# Fitting a minibinder to the sheet of a sensory rhodopsin transducer

A protein surface built from β-strands poses a problem of mixed chemistry. Nonpolar side chains lie beside polar and charged ones, and a partner must cover the former while compensating the latter for any water it displaces. The site considered here, on the sensory rhodopsin transducer from Clostridia, is such a surface, bordered by loops.

The target sequence, which may be one domain of the protein: MCEEKGKKNWVFCDGDLPPAGDKEPYGHEALMVVNLNDETADLSIDILFEDKEPVRNITQKLEGQRVICIRLDKPIGDQKYKIPPGQYALVLHSNVPVVAVFGRLDVRQPNLAYYSVQGYAY

The starting binder, a minibinder of 82 residues: GLEQFIFDLVKEKAFDIEPDDEFTLLAMSEVEVDPNLNIFFVEILRRRKGKYEFYVALVIHDKKKGTYTVQIIEEQKSDSHN

The predicted pose of the binder on its target:
Amino acid sequence: MCEEKGKKNWVFCDGDLPPAGDKEPYGHEALMVVNLNDETADLSIDILFEDKEPVRNITQKLEGQRVICIRLDKPIGDQKYKIPPGQYALVLHSNVPVVAVFGRLDVRQPNLAYYSVQGYAY
Amino acid sequence: GLEQFIFDLVKEKAFDIEPDDEFTLLAMSEVEVDPNLNIFFVEILRRRKGKYEFYVALVIHDKKKGTYTVQIIEEQKSDSHN
Repeated sequence: MCEEKGKKNWVFCDGDLPPAGDKEPYGHEALMVVNLNDETADLSIDILFEDKEPVRNITQKLEGQRVICIRLDKPIGDQKYKIPPGQYALVLHSNVPVVAVFGRLDVRQPNLAYYSVQGYAY
Repeated sequence: GLEQFIFDLVKEKAFDIEPDDEFTLLAMSEVEVDPNLNIFFVEILRRRKGKYEFYVALVIHDKKKGTYTVQIIEEQKSDSHN
């Protein structure tokens, strides 16, 4: 019996996408998920907003012993959902424990803010 | 410290370093999965001759075996900024 590696639920509170048609470049935001277990993970993403109803059940599979980089500035999941510009929180659910990190992946040159964040996992 | 060690390890294992390369560590996230297993997500900028390349590396540290594996999981290169 393999030990479980990771957590099934993750919350990332600090999403913020730039307005569409705004100046280049690029708030690249990404959710990086690794499945260190052998079973396929059935991922489900909810997007929560300050002032409107959440969008729920954005689905994604991740095979055992695989990693995925989900670009949050592009359509995501099986539903190809496009997160609107502005602030959002992301909740990740999985039937198998996973490890997740939220980060900005930025090709813009120096003097730009770069960061990655570890969410809250439970 | 550990951050510098992991940064150096990624450069050594994932890149064929040339004399005019300039590498910058942009960010690093460490997740302690259990007492015997750590992982790192490492964001790196490489500059050379007016070109830049952006990478994310996944580092898995198996503390029981004393091994590190390094894998590039995301890459963006300048193609119009030469």

All structures and binding effects described here were predicted by computation, and none was measured.

The starting binder faced the target with four strands. Strand 1 ran past target Y114, S116 and Q118, and strand 2 lay over target M32, V99 and V101. Strand 3 reached target V67, L105 and Q109, while strand 4 met target H28, V67, C69 and R71. Each mutant was made from the best design so far, called the incumbent, and compared with it. Mutations always refer to the binder.

## The inner strands and their ends

The first mutation was Y52K, in strand 3. The tyrosine had rested against target Q109 and made a hydrogen bond to the backbone of target V107. The Y52K mutant showed far better predicted binding and became the incumbent. The lysine lay against target P25 and hydrogen-bonded to the backbone of target P110, and binder F54 now reached target P25 as well. Lysine carries a hydrogen-bond donor at the end of a flexible hydrocarbon chain, which may have let it engage both target loops more comfortably than a rigid ring could.

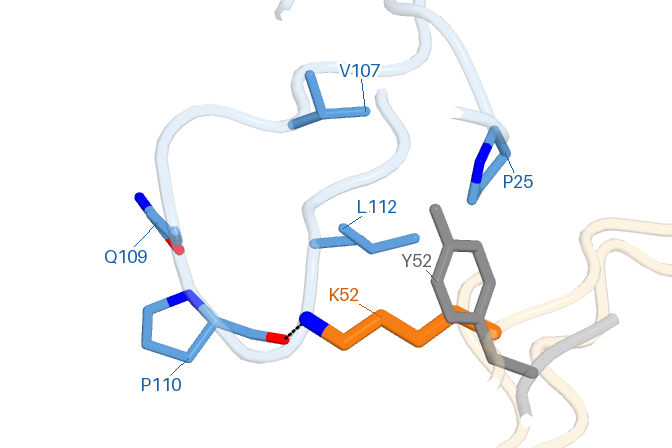
Y52K, with the old side chain in gray, the new one in orange, and target P25, V107, Q109, P110 and L112 in blue. In every panel, a dashed line is a polar contact in that particular model; the text counts only contacts that most of the models share.

F41T replaced a strand 2 phenylalanine that had covered target M32 and V101. After F41T, the binder was predicted to lose affinity relative to the incumbent, and the mutation was dropped. The binder took a different pose, with the threonine touching target Y114 and S116 and hydrogen-bonding to the latter. A small polar side chain probably could not replace the nonpolar surface buried by the ring, even with a new hydrogen bond.

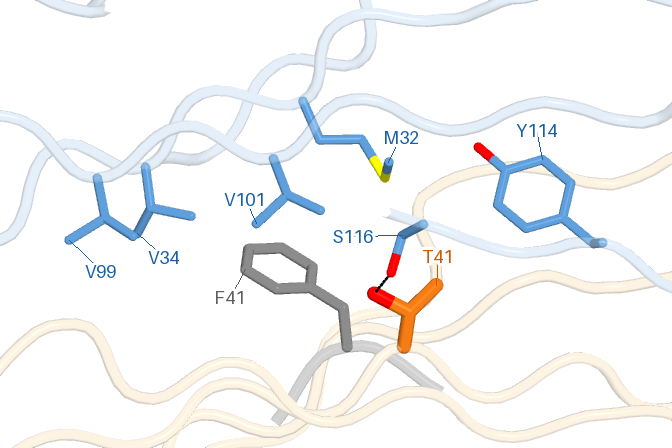
F41T, shown with target M32, V34, V99, V101, Y114 and S116.

Farther along strand 2, L45G removed a side chain that had leaned on target L112. By the model's reckoning, this mutant was a far weaker binder than the incumbent, which stood. The glycine made no stable contact with the target. The cost may have been twofold, since glycine both gives up a hydrophobic contact and tends to destabilize a β-strand.

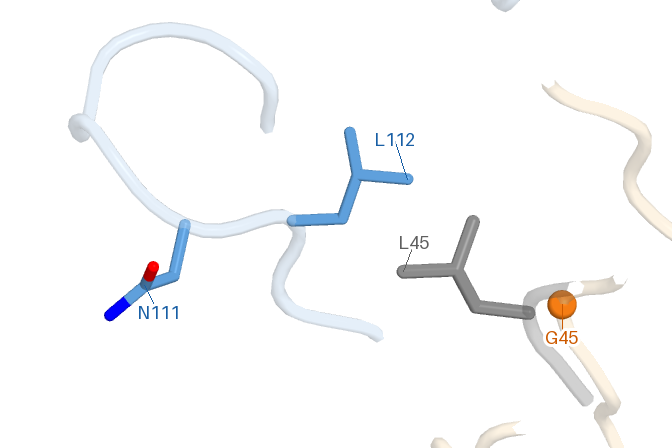
L45G beside target N111 and L112.

## Strand 4 and the patch at target L36 and V99

E75K reversed a charge in strand 4, where the incumbent's glutamate lay along target R71 and formed a salt bridge with it. Introducing E75K lowered predicted binding, and the mutant was set aside. The lysine found no lasting partner. Binder E74 took up the bridge to target R71 and touched target C69, and binder S29 met target V101, but these gains apparently did not make up for exchanging an acid for a base near an arginine.

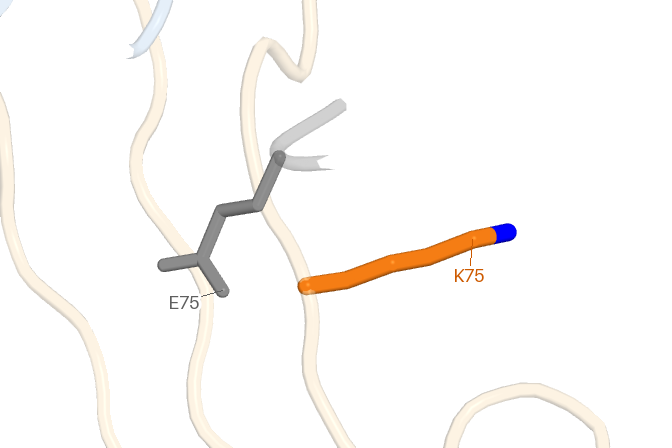
E75K, with the previous binder superimposed on the mutant's pose.

E75I exchanged the same glutamate, the partner of target R71, for an uncharged residue well suited to strands. The prediction was that E75I likely made the binder looser than the incumbent, so it was not kept. The isoleucine did not engage the target. Binder E74 and Q76 gained contacts with target C69 and Y26, respectively, while binder F54 lost target P25. Since a neutral residue also fared worse, loss of the glutamate explained the two results better than repulsion alone.

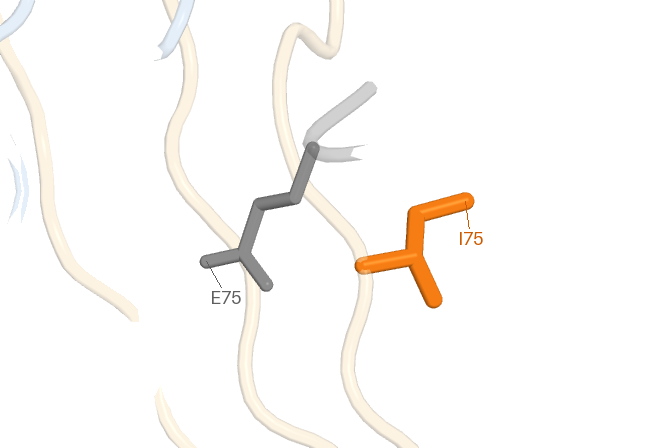
E75I, with the previous binder laid over the new pose.

I39V trimmed one carbon from a strand 2 isoleucine that had contacted target L36 and V99. Predicted binding under I39V was essentially preserved, and the incumbent stayed. The valine only grazed target L36, which suggested that the full reach of isoleucine was not needed here.

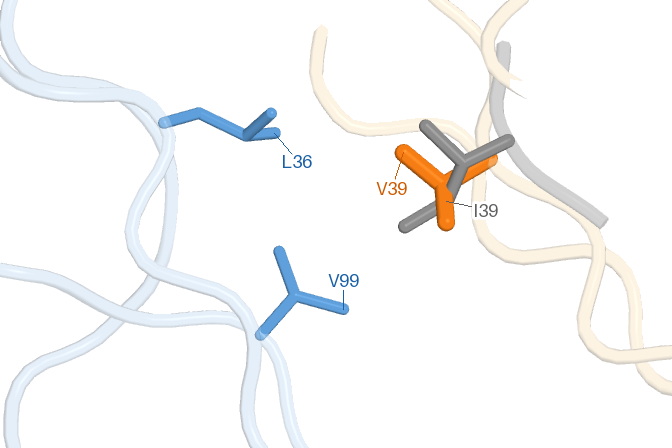
I39V next to target L36 and V99.

E75W put a large aromatic ring in place of the glutamate paired with target R71. This mutant showed far poorer computed binding and was rejected. The tryptophan had no steady hold on the target, and the pose shifted. Binder E30 lost a backbone hydrogen bond to target Q118, and binder L45 and K52 parted from target L112 and P25. In exchange, binder V33 and E43 touched target V99 and L105, and binder E74 bridged to target R71. This wider disturbance plausibly added to the cost of removing the glutamate.

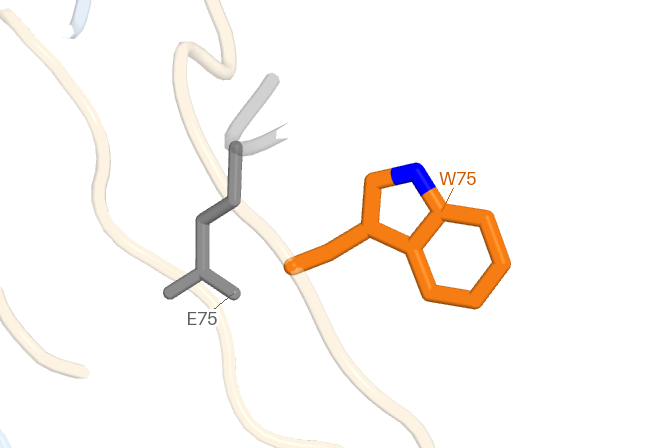
E75W, with the previous binder aligned to the mutant's pose.

D79Y changed an aspartate in the loop beyond strand 4 that had no regular contact with the target. After D79Y, modelled affinity was about level with that of the incumbent, which was retained. The tyrosine likewise stayed clear of the target, so the change in size and charge probably lay too far from the interface to matter.

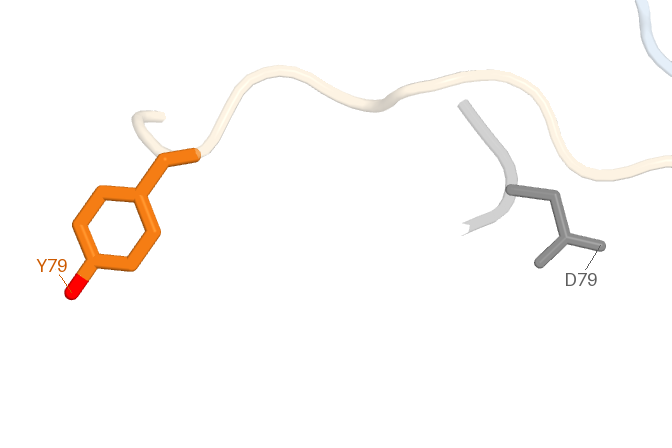
D79Y, with the previous binder overlaid on the new pose.

I39Y returned to the strand 2 isoleucine over target L36 and V99, this time with a phenol ring. The model judged the mutant a far weaker binder than the incumbent, and it was discarded. No reliable pose emerged, so no new contacts could be assigned. Taken with the tolerated valine, the result suggested a space that accepted a compact aliphatic group but not a long ring with a polar tip.

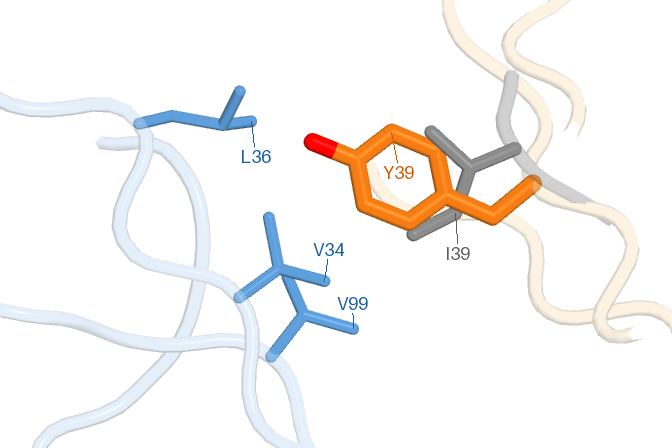
I39Y, shown with target V34, L36 and V99.

I73S placed a small hydroxyl-bearing residue in strand 4, where isoleucine had sat against target V67 and C69. Introducing I73S sharply lowered predicted binding, and the isoleucine was kept. The serine still touched target V67 and hydrogen-bonded to its backbone, but the pose moved. Binder D34 gained a salt bridge to target K5, whereas binder E30 lost its backbone hydrogen bond to target Q118, and binder V33 and E43 left target L36 and Y114. As at binder position 41, a hydrogen bond seemed a poor trade for nonpolar bulk.

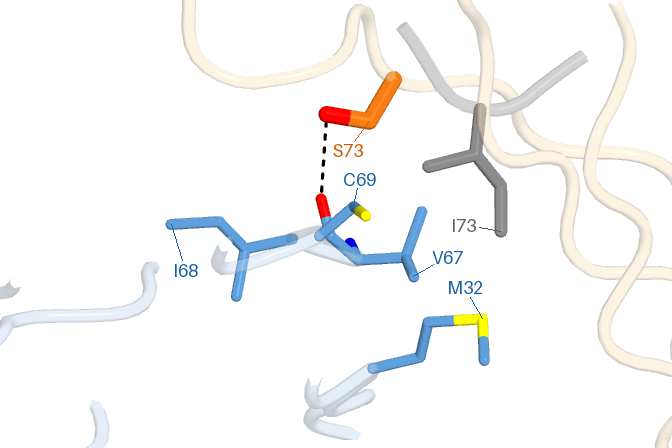
I73S among target M32, V67, I68 and C69.

## The middle of the target sheet and its flanks

E43A shortened a strand 2 glutamate that had lain against target Y114. In the model, E43A likely made the binder tighter, and this mutant, which also carried Y52K, became the incumbent. The alanine kept the contact with target Y114. In strand 4, binder E74 gained contacts with target H28 and C69, including a hydrogen bond to the histidine, while binder E75 let go of target R71. A carboxylate is costly to strip of water, and a methyl group may have supplied the contact without that penalty.

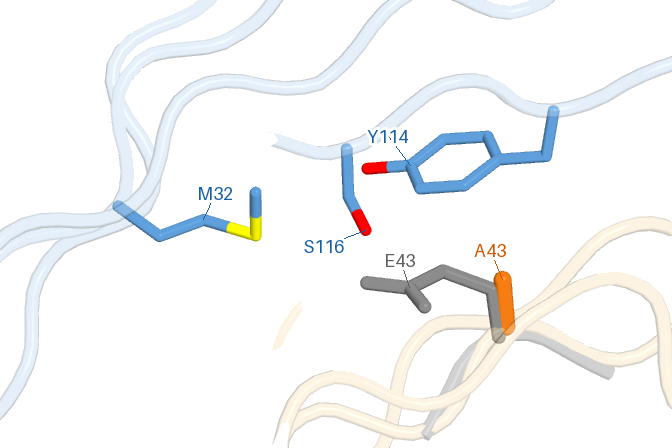
E43A with target M32, Y114 and S116.

E75K was then tried in the new incumbent, where this strand 4 glutamate no longer had a steady target partner. Computed binding under E75K was preserved, and the incumbent was unchanged. The lysine made no lasting contact either. The same mutation had been harmful when the glutamate was paired with target R71, so the value of that residue appeared to depend on whether it held the salt bridge.

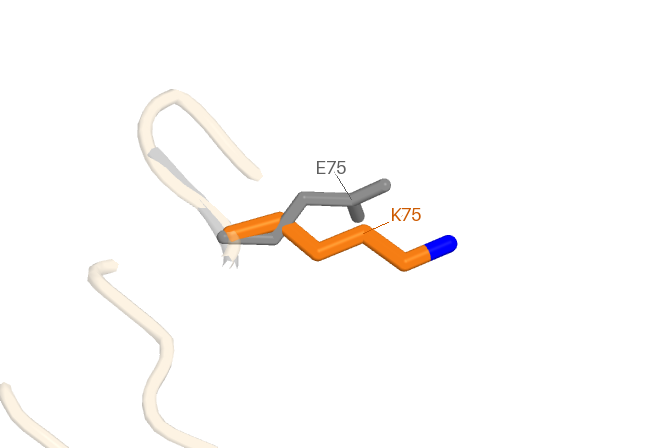
E75K in the binder carrying Y52K and E43A.

I60V shortened a strand 3 isoleucine that only brushed target L36. The mutant showed about the same predicted binding and was not adopted. The valine lost even that marginal contact, which had presumably contributed little.

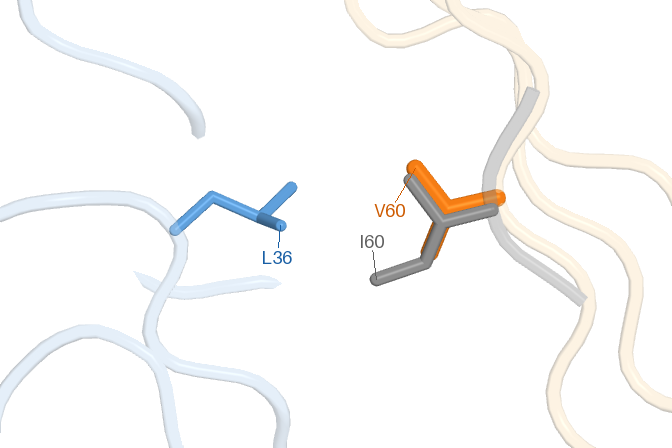
I60V near target L36.

Also in strand 3, V56T swapped a methyl group for a hydroxyl on a valine in light contact with target M32 and Y114. After V56T, expected affinity was on a par with the incumbent's, and valine remained. The threonine settled against target M32. Its branched shape closely resembles that of valine, which may be why this lightly engaged position tolerated the added polarity.

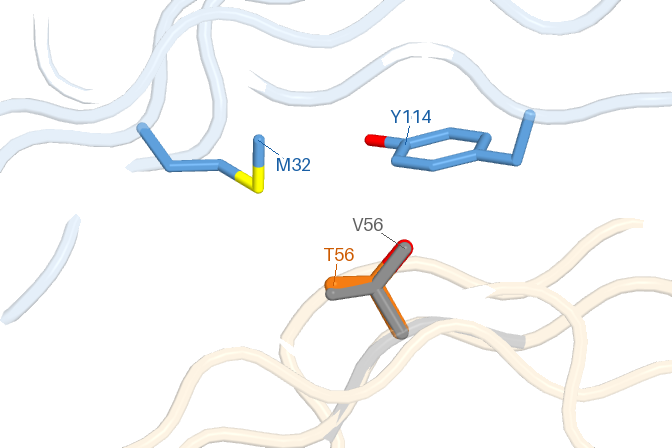
V56T with target M32 and Y114.

## The target's last strand and bordering loops

S29L put leucine in place of a strand 1 serine that had hydrogen-bonded to target S116. By the model's reckoning, the mutant was a stronger binder, and it became the incumbent, keeping Y52K and E43A. The leucine spread across target V101, S116, V117 and Q118, although binder A27 and V31 lost touch with target Y114 and V99. The newly buried surface probably outweighed a hydrogen bond that water could also supply.

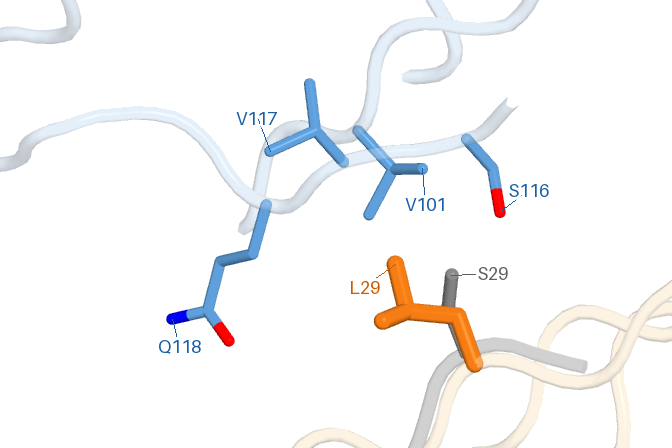
S29L facing target V101, S116, V117 and Q118.

L37S made the opposite exchange early in strand 2, where leucine had rested on target K5. Introducing L37S left predicted binding intact, without displacing the incumbent. The serine hydrogen-bonded to the same lysine, and binder V31 regained target V99. Lysine offers both a hydrocarbon stem and a polar tip, and contact with either apparently served about equally well.

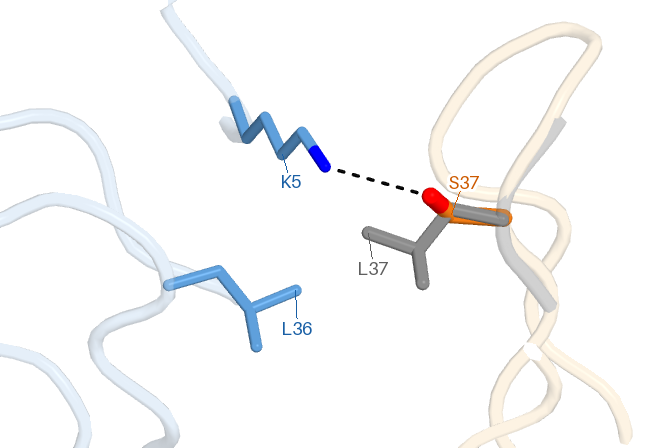
L37S beside target K5 and L36.

Q76E added a charge to strand 4. The glutamine had lain against target P25 and Y26, hydrogen-bonding to the backbone of that tyrosine and to target H28. According to the prediction, Q76E likely made the binder neither tighter nor looser, and it was not carried forward. The glutamate kept the interactions with target P25 and Y26 but traded the bond to target H28 for a salt bridge with target R71. The gain and the loss seemed roughly to cancel.

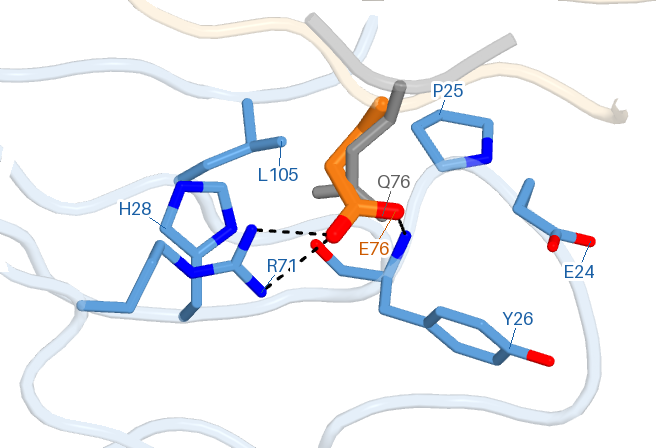
Q76E with target E24, P25, Y26, H28, R71 and L105.

F54I replaced a strand 3 ring nestled among target P25, H28, L105 and Y114. Modelled binding under F54I was impaired, and the phenylalanine stayed. The isoleucine retained target P25 and L105 and reached target L112, but it missed target H28 and Y114. Binder E74 also lost its hold on target H28, while binder A27 and V56 gained contact with target Y114. Hydrophobicity alone was apparently insufficient, perhaps because a broad, flat ring better spanned the target's histidine and tyrosine.

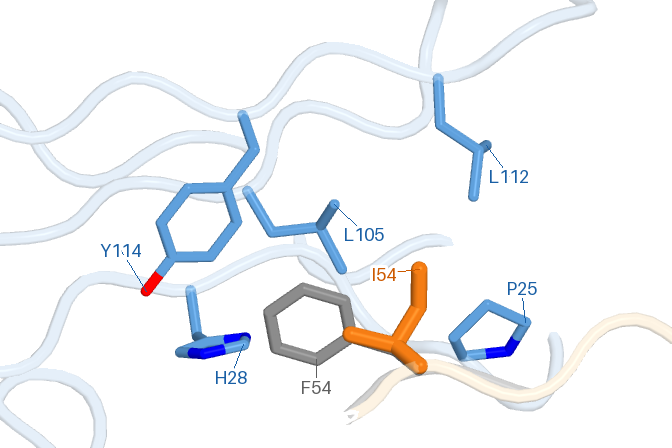
F54I among target P25, H28, L105, L112 and Y114.

## The assembled interface

The best design overall combined Y52K, E43A and S29L. It was predicted to bind far better than the start, and its interface was modelled with confidence.

Its sequence: GLEQFIFDLVKEKAFDIEPDDEFTLLAMLEVEVDPNLNIFFVAILRRRKGKKEFYVALVIHDKKKGTYTVQIIEEQKSDSHN

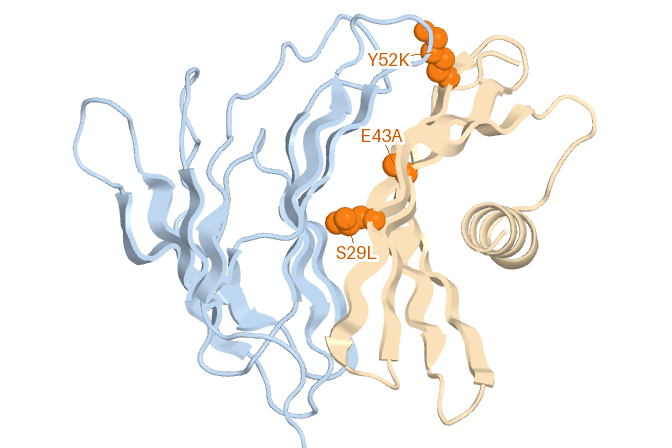
The whole final complex, with the target in pale blue, the binder in pale orange, and side chains that differ from the start as orange spheres.

## What this target wants from a binder

The predictions favored a broad nonpolar face, carried by binder F41 over target M32, V34 and V101, binder I73 at target M32 and V67, binder L45 at target L112, and the ring of binder F54 among target P25, H28, L105 and Y114. Size had to be matched locally. On the binder, leucine was preferred to serine at position 29, alanine to glutamate at 43, and isoleucine or valine to tyrosine at 39.

Around that face, the predictions favored lysine at binder position 52, reaching target P25 and the backbone of target P110, and an acidic partner for target R71, finally supplied by binder E74. Binder positions 37, 56, 60, 76 and 79 each tolerated the one substitution tried.

The changes to avoid, on these predictions, were shrinking the large hydrophobic side chains to glycine or small polar residues, giving up the ring at binder position 54, crowding binder position 39, and replacing binder E75 while it was paired with target R71.